# Mutating a minibinder against a Hyphomicrobiales PH domain protein

The starting design is a 92-residue minibinder with four helices, which sits over an exposed loop of its target, a PH domain-containing protein from Hyphomicrobiales. All structures here are models, and each verdict on whether a mutation helps, hurts or preserves binding comes from computation rather than measurement.

Target sequence: MASIQEAPSKLVLKAGSTTLTFDKDSGKAILQQKMLLWNKKPVEFPLSEIDDIAVKSDVDGMSGAPIHHSVMHRRNGEITVLTTEEAKDAAETVKKLRGFVGLQS

Starting design: SYEALMREFLRLYRQALRLQDKVIDRMDEAGLSDEEIDRILAVVFPPDKPDRNPVAEAEAGGPGISRAELEELIRELQGKLAALRRIRRRLQ

Here is the predicted structure of the unmutated complex.
């Protein structure tokens, strides 16, 4: 279950091993992920690099059930910030993130 | 076969990642701080992990991972799964 803590200039998403911070005062996003088999340093990038945030739906290879990703699109790659079997949780997360960074539906 | 071993590696990785996420979410919901969560998970996430991403190499289908290395990664994942299951039981 993802949690979003939102203030006027800062948003923090925690979803499992992922912590995503948006900071409007610095204009930066910070992505922190706990990995199982390798060391991944926190990634920092400008908020302006975010082209879109959307839901991407698929079928879970382990369970065969529908699975939904909240995905942040940048020019040089995608970042998955939430994966859930609940479509509305993925959509709700996307809606909040889009609203915070100023992307319109 | 090597291909069967690769499929098992990726399956175990996804399984461990899913369990890790659930365990972390449960600890967050229980009000544990990030420091407390990191301390509990230290057995699963040693700070000296290599910078190389073996999952990306495996998913690319290239010959970057030897059979011996792949078997070691599988053994490591099995250990991490066992540790995560023990942590989950303690949270119940």
């Amino acid at each position: 279950m993802a949690s979003i803590q939102e203030a006027p200039s800062k948003l923090v998403l925690k979803a499992g091993s992922t912590t995503l911070t948006f900071d409007k005062d610095s204009g930066k996003a910070i992505l922190q992920q706990k990995m199982l088999l390798w060391n991944k340093k926190p990634v920092e990038f400008p908020l302006s690099e975010i082209d879109d945030i959307a839901v991407k739906s698929d079928v879970d290879g382990m369970s065969g059930a529908p699975i939904h990703h909240s995905v942040m699109h940048r020019r040089n790659g995608e970042i998955t910030v939430l994966t859930t079997e609940e479509a509305k949780d993925a959509a709700e997360t996307v809606k909040k993130l889009r609203g915070f960074v100023g992307l319109q539906s | 076969s090597y291909e069967a071993l690769m499929r098992e590696f990726l399956r175990l990785y996804r399984q461990a990642l899913r369990l890790q996420d659930k365990v972390i979410d449960r600890m967050d919901e229980a009000g544990l701080s990030d420091e407390e969560i990191d301390r509990i998970l230290a057995v699963v996430f040693p700070p000296d992990k290599p910078d190389r991403n073996p999952v990306a190499e495996a998913e690319a289908g290239g010959p970057g991972i030897s059979r011996a290395e792949l078997e070691e990664l599988i053994r490591e994942l099995q250990g991490k799964l066992a540790a995560l299951r023990r942590i989950r039981r303690r949270l119940q």

The target loop runs from Lys34 to Asn39, with a hydrophobic stretch of Met35, Leu36, Leu37 and Trp38 in the middle. All four binder helices touch it, as does the loop after helix 2. Helix 1 also reaches the target's Met1, Gly16, Ser17, Asp60 and Met62, while helix 2 offers two aspartates to the target's Lys14 and Lys34.

Each variant is built on the working design, the best one so far, and compared with it. Mutations are always in the binder.

## Asp38Ser + Lys49Gln + Val55Ile

Asp38 forms a salt bridge with the target's Lys34. Lys49 hydrogen-bonds to the backbone of target Met35 and lies along Leu36 through Asn39, and Val55 touches target Trp38.

Predicted affinity falls, and the model cannot place the binder reliably. Serine cannot keep the salt bridge, a plausible cost, though any of the three mutations could contribute.

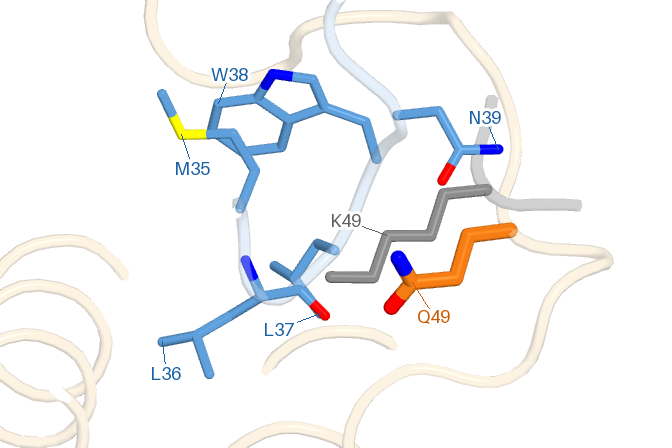
Lys49Gln beside target Met35 through Asn39, with the old side chain in gray, the new one in orange and target residues in blue. These views use one predicted model apiece and draw its polar contacts as dashes; the text counts only contacts that most of the models share.

## Leu17Phe + Arg52Met

Leu17 in helix 1 rests against the target's Leu36, while Arg52, in the binder's loop, only grazes target Trp38.

The modelled interaction is about as strong as before, so the working design stays. Phe17 keeps the Leu36 contact and adds target Ser17, and Met52 remains peripheral. The binder's loop gains some contacts but loses hydrogen bonds to target Met35 and Asn39, so gains and losses may cancel.

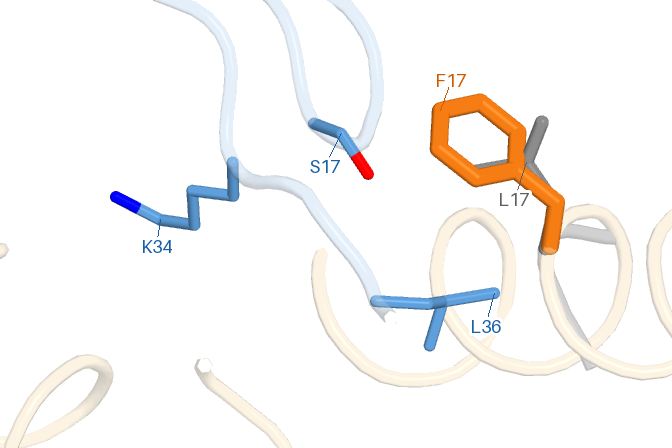
Leu17Phe with target Ser17, Lys34 and Leu36.

## Arg18Lys + Asp21Ser

Arg18 pairs with the target's Asp60. Asp21 sits against target Gly16 and hydrogen-bonds to both the backbone and side chain of Ser17.

This variant comes out behind in the prediction, with no dependable pose. Lysine keeps the charge but lacks arginine's broad hydrogen-bonding head, and serine is shorter than aspartate and neutral. Either could loosen helix 1.

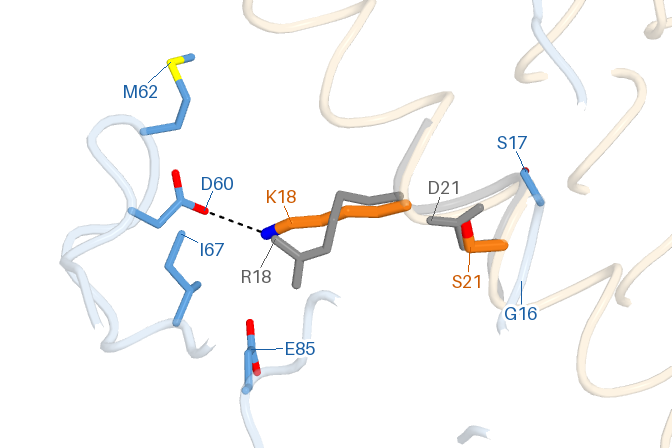
Arg18Lys + Asp21Ser, with target residues including Gly16, Ser17, Asp60 and Met62.

## Gln20Trp + Asp38Trp + Val55Tyr

Gln20 hydrogen-bonds to the target's Ser17 and the Lys34 backbone, and touches Leu36. Asp38 and Val55 meet target Lys34 and Trp38, respectively.

The modelled interaction gets weaker. Trp20 keeps the backbone bond but not the one to Ser17, Trp38 of the binder leans on Lys34 without a salt bridge, and Tyr55 meets target Leu37. The binder's Phe9 and Tyr13 lose hydrophobic contacts, suggesting that the three bulky rings disturb the fit.

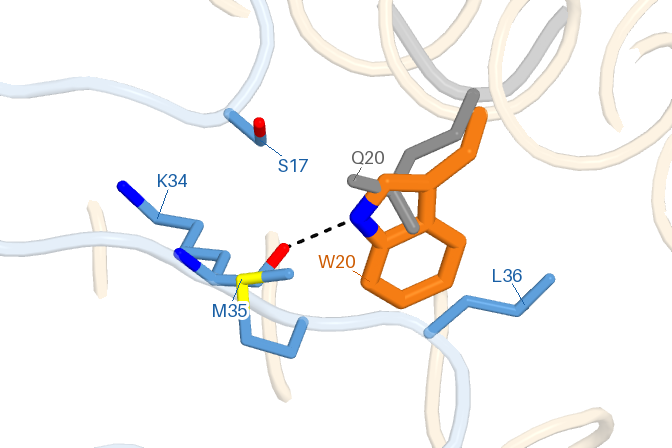
Gln20Trp with target Ser17, Lys34, Met35 and Leu36.

## Leu77Phe

Leu77 in helix 4 is one of several residues around the target's Leu37.

The swap is expected to reduce affinity. Phe77 reaches both Leu36 and Leu37, but the binder's Gln20 loses both hydrogen bonds and Glu76 loses touch with Leu37. The larger ring probably nudges the target loop out of position.

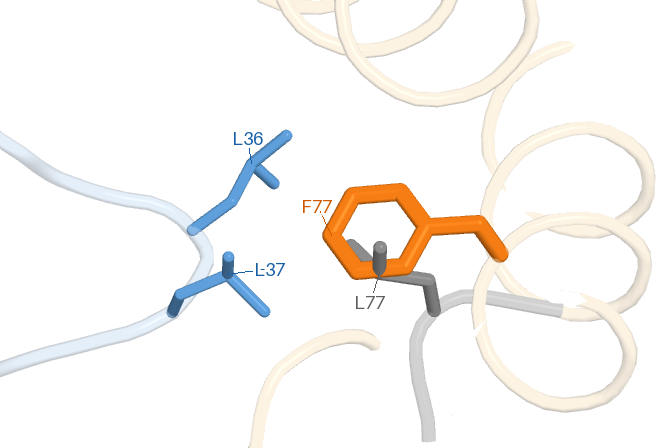
Leu77Phe with target Leu36 and Leu37.

## Asp25Arg + Val55Leu

Asp25 touches the target's Met1 and hydrogen-bonds to the backbones of Met1 and Gly16. Val55 lies against target Trp38.

Predicted affinity drops, and the binder's placement becomes uncertain. Arginine cannot accept hydrogen bonds as a carboxylate does, which is one likely cause, but the effect of Leu55 cannot be separated out.

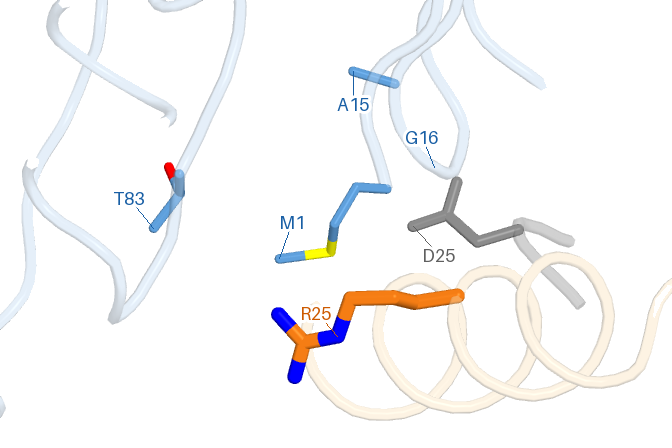
Asp25Arg with target Met1, Ala15, Gly16 and Thr83.

## Asp34Leu + Asp51Ser

Asp34 makes a salt bridge with Lys14 on a target strand. Asp51 only brushes target Trp38 and Asn39.

The pair falls behind in the prediction and yields no trustworthy complex. Leucine has no charge to offer the lysine, making it the likelier cause, although Ser51 might also alter the binder's loop.

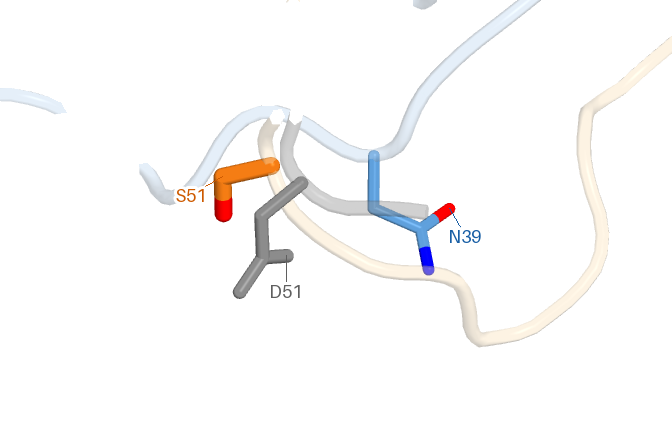
Asp51Ser near target Asn39.

## Arg11Ile + Ile24Thr

Arg11 has no consistent contact with the target, whereas Ile24 covers the target's Gly16 and Ser17.

Together these mutations weaken the modelled interaction. Ile11 just reaches target Met62, the smaller Thr24 keeps only Gly16, and the binder's loop loses hydrogen bonds to target Met35 and Asn39. Reduced coverage at position 24 may be part of the reason.

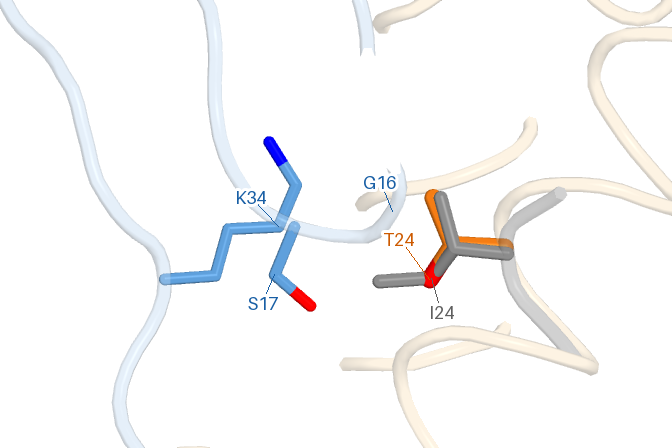
Ile24Thr with target Gly16, Ser17 and Lys34.

## Gln20Arg

This time Gln20, with its contacts to the target's Ser17, Lys34 and Leu36, changes alone.

Predicted affinity falls sharply, and no reliable pose emerges. Arginine is longer than glutamine and brings a positive charge close to Lys34, so both crowding and repulsion are plausible.

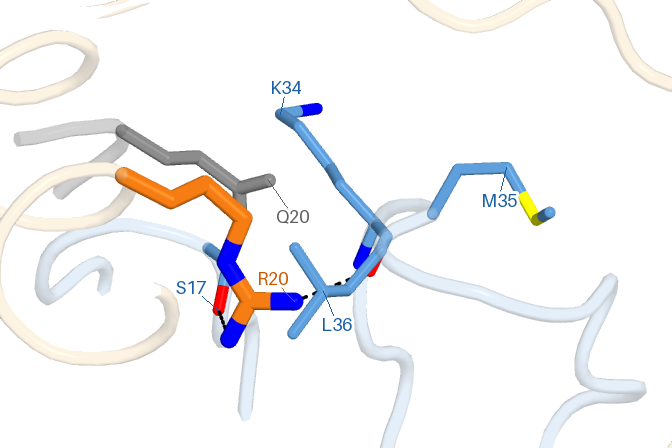
Gln20Arg with target Ser17, Lys34, Met35 and Leu36.

## Arg14Lys

The binder's Arg14 lies against the target's Met62.

This conservative swap is expected to enhance affinity, and it enters the working design. The new lysine still touches Met62, while the binder's Lys49 loses its hydrogen bond to target Met35. These contacts do not explain the gain.

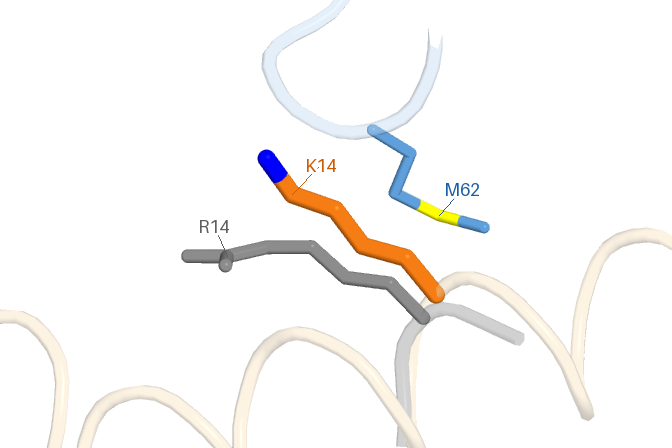
Arg14Lys beside target Met62.

## Gln20Arg + Val44Tyr + Phe45Tyr

Gln20 still bridges the target's Ser17 and Lys34. Val44 skims target Leu36, and Phe45 now rests on Lys34.

The variant comes out far behind in the prediction, without a credible pose. Gln20Arg did much the same alone, so it may account for the result, and little can be learned about the tyrosines.

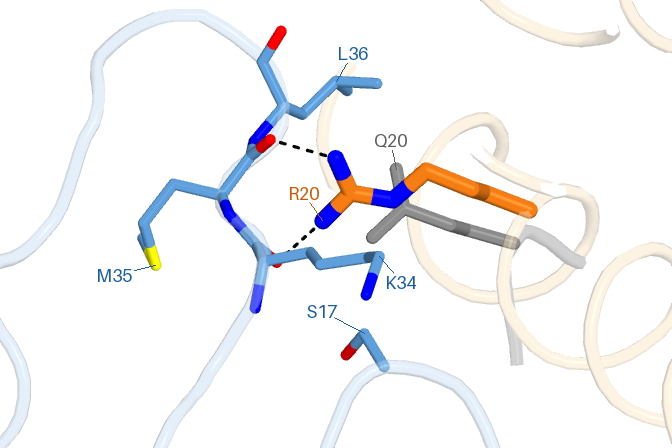
Gln20Arg, from the triple variant, with target Ser17, Lys34, Met35 and Leu36.

## Leu17Asp + Lys49Leu

Leu17 contacts the target's Leu36, and Lys49 at this stage makes only glancing contact with target Asn39.

The modelled interaction gets stronger, and both mutations carry forward. Asp17 hardly meets Leu36, but Leu49 lies against target Leu37, Trp38 and Asn39, and the binder's Phe45 picks up Met35. That hydrophobic contact may outweigh the losses, which include Gln20's bond to the Lys34 backbone, but neither mutation is tested alone.

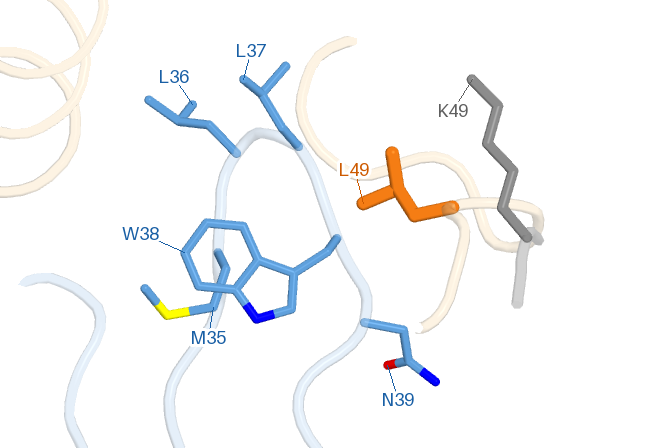
Lys49Leu with target Met35 through Asn39, the old binder overlaid on the new pose.

## Phe45Gln + Leu49Lys + Arg88Glu

Phe45 now spans the target's Lys34, Met35 and Leu36, and Leu49 covers Leu37 through Asn39. Arg88 in helix 4 makes no lasting target contact.

Predicted affinity rises, making this the working design. Gln45 and the restored Lys49 both hydrogen-bond to the backbone of target Met35. Lys49 also touches target Trp38 and bonds to Asn39 through its own backbone, and Gln20 regains its Lys34 bond. Glu88 stays clear of the interface. Satisfying the target loop's exposed backbone seems a likely benefit.

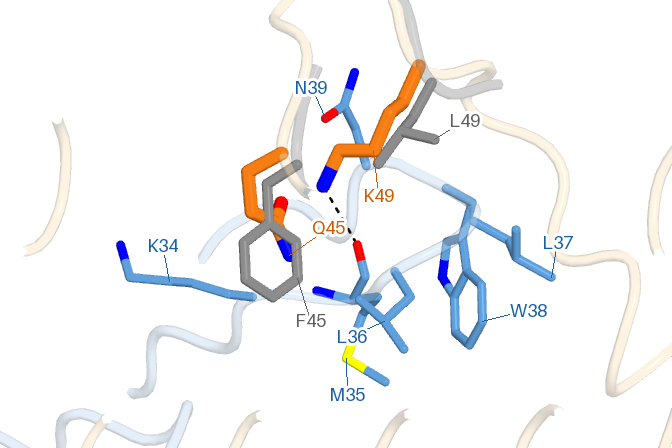
Phe45Gln + Leu49Lys with target Lys34 through Asn39.

## Gln15Arg

Gln15 now sits at the fringe of the interface, in faint contact with the target's Met62.

Predicted affinity holds about level, and the mutation is not kept. Arg15 is just as marginal, which probably explains why the added charge matters so little.

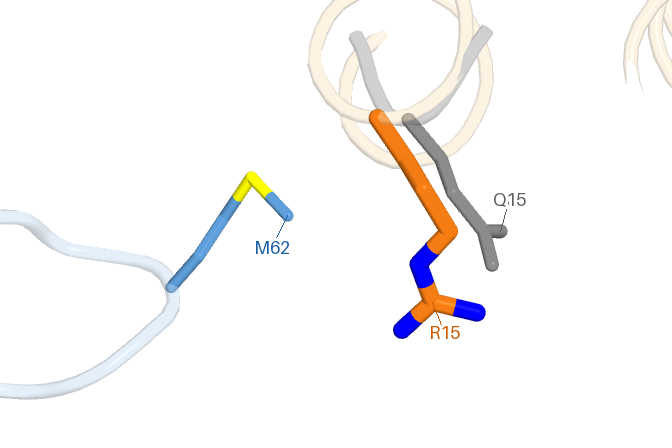
Gln15Arg near target Met62.

## Pro54Ser

Pro54 in helix 3 nestles against the target's Leu37 and Trp38.

The modelled interaction gets much weaker. Ser54 has no stable target contact, and the binder's Gln45 and Glu29 lose backbone bonds to target Met35 and Met1, despite some new contacts elsewhere. Proline probably supplies both a nonpolar surface and the rigidity to hold it in place.

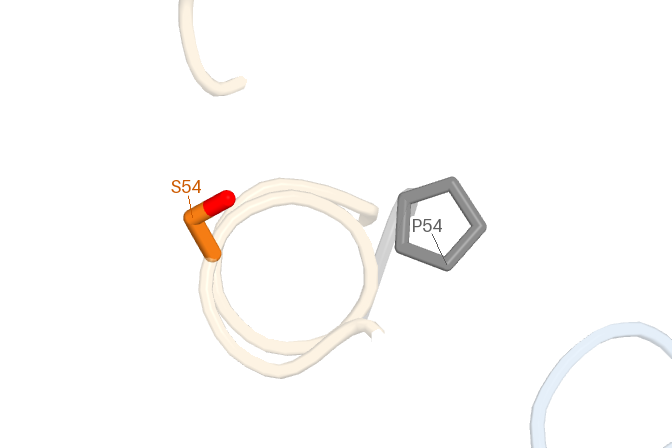
Pro54Ser, with the old binder overlaid on the new pose and no target residue near enough to draw.

## Gln45Phe

Gln45 hydrogen-bonds to the backbone of the target's Met35, and this mutation restores the starting residue.

The reversion is expected to reduce affinity greatly. Phe45 touches target Leu36 but cannot make that bond, and the binder's Val44, Lys49 and Pro54 each lose a contact. This isolates Gln45 as important in the working design, probably because it secures the target loop's backbone.

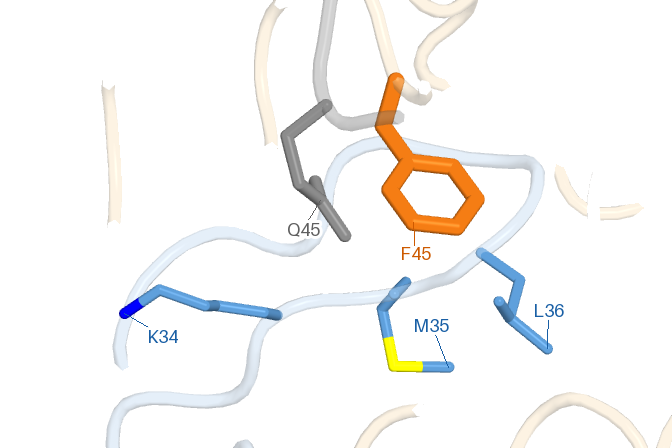
Gln45Phe with target Lys34, Met35 and Leu36.

## Asp38Pro

Asp38 in helix 2 still holds its salt bridge with the target's Lys34.

Predicted affinity drops steeply. Pro38 makes no persistent target contact, and further along the binder Val44 loses target Leu36 and Gln45 loses its Met35 bond. Proline removes the charge and may also distort the helix. Serine and tryptophan here were likewise part of variants that fell behind, consistent with a role for the salt bridge.

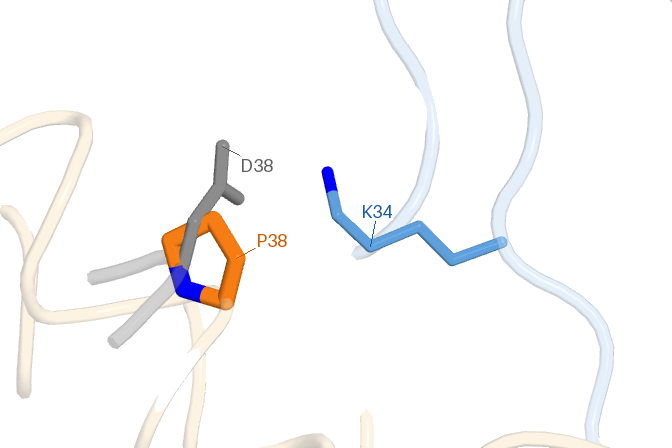
Asp38Pro with target Lys34.

## The final design and what the target wants

The best design overall is the one produced by Phe45Gln + Leu49Lys + Arg88Glu. It differs from the start by Arg14Lys + Leu17Asp + Phe45Gln + Arg88Glu, with position 49 back at lysine. It comes out far ahead of the starting design in the prediction, and its interface is modelled with confidence.

Final design: SYEALMREFLRLYKQADRLQDKVIDRMDEAGLSDEEIDRILAVVQPPDKPDRNPVAEAEAGGPGISRAELEELIRELQGKLAALRRIERRLQ

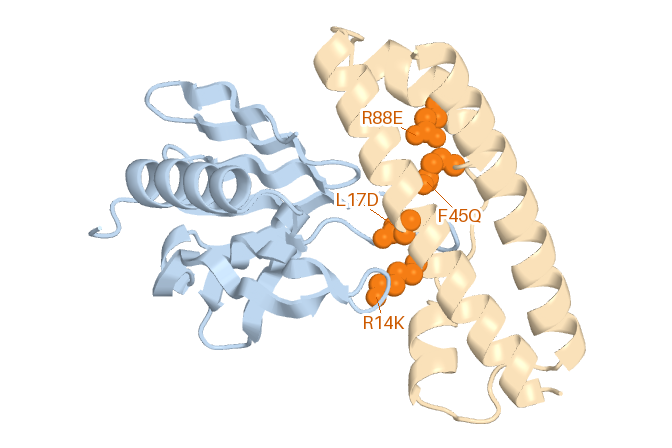
The final complex, with the target in pale blue, the binder in pale orange and side chains that differ from the start as orange spheres.

The predictions favor a close-fitting, mostly nonpolar cradle for the target's Leu37 and Trp38, built from the binder's Phe9, Tyr13, Pro54, Val55, Leu73 and Leu77. Around it, they favor polar side chains that bond to the target loop's backbone: Gln20 to Lys34, Gln45 and Lys49 to Met35, and Lys80 to Leu36. Single mutations give the clearest support to Gln20, Gln45, Pro54 and Leu77, along with Asp38 opposite target Lys34 and the unexplained preference for lysine over arginine at binder position 14.

The other anchors also look worth keeping, though they were only changed in combination. These are the binder's Asp34 opposite target Lys14, Arg18 opposite Asp60, and Asp21, Ile24 and Asp25 around Gly16 and Ser17. Binder positions 15, 17 and 52 appear more tolerant.

The modelled interface disfavors arginine at binder position 20, phenylalanine at 45 or 77, serine at 54 and proline at 38. More broadly, the predictions argue against adding bulk around the target's Leu36 and Leu37 at the expense of hydrogen bonds.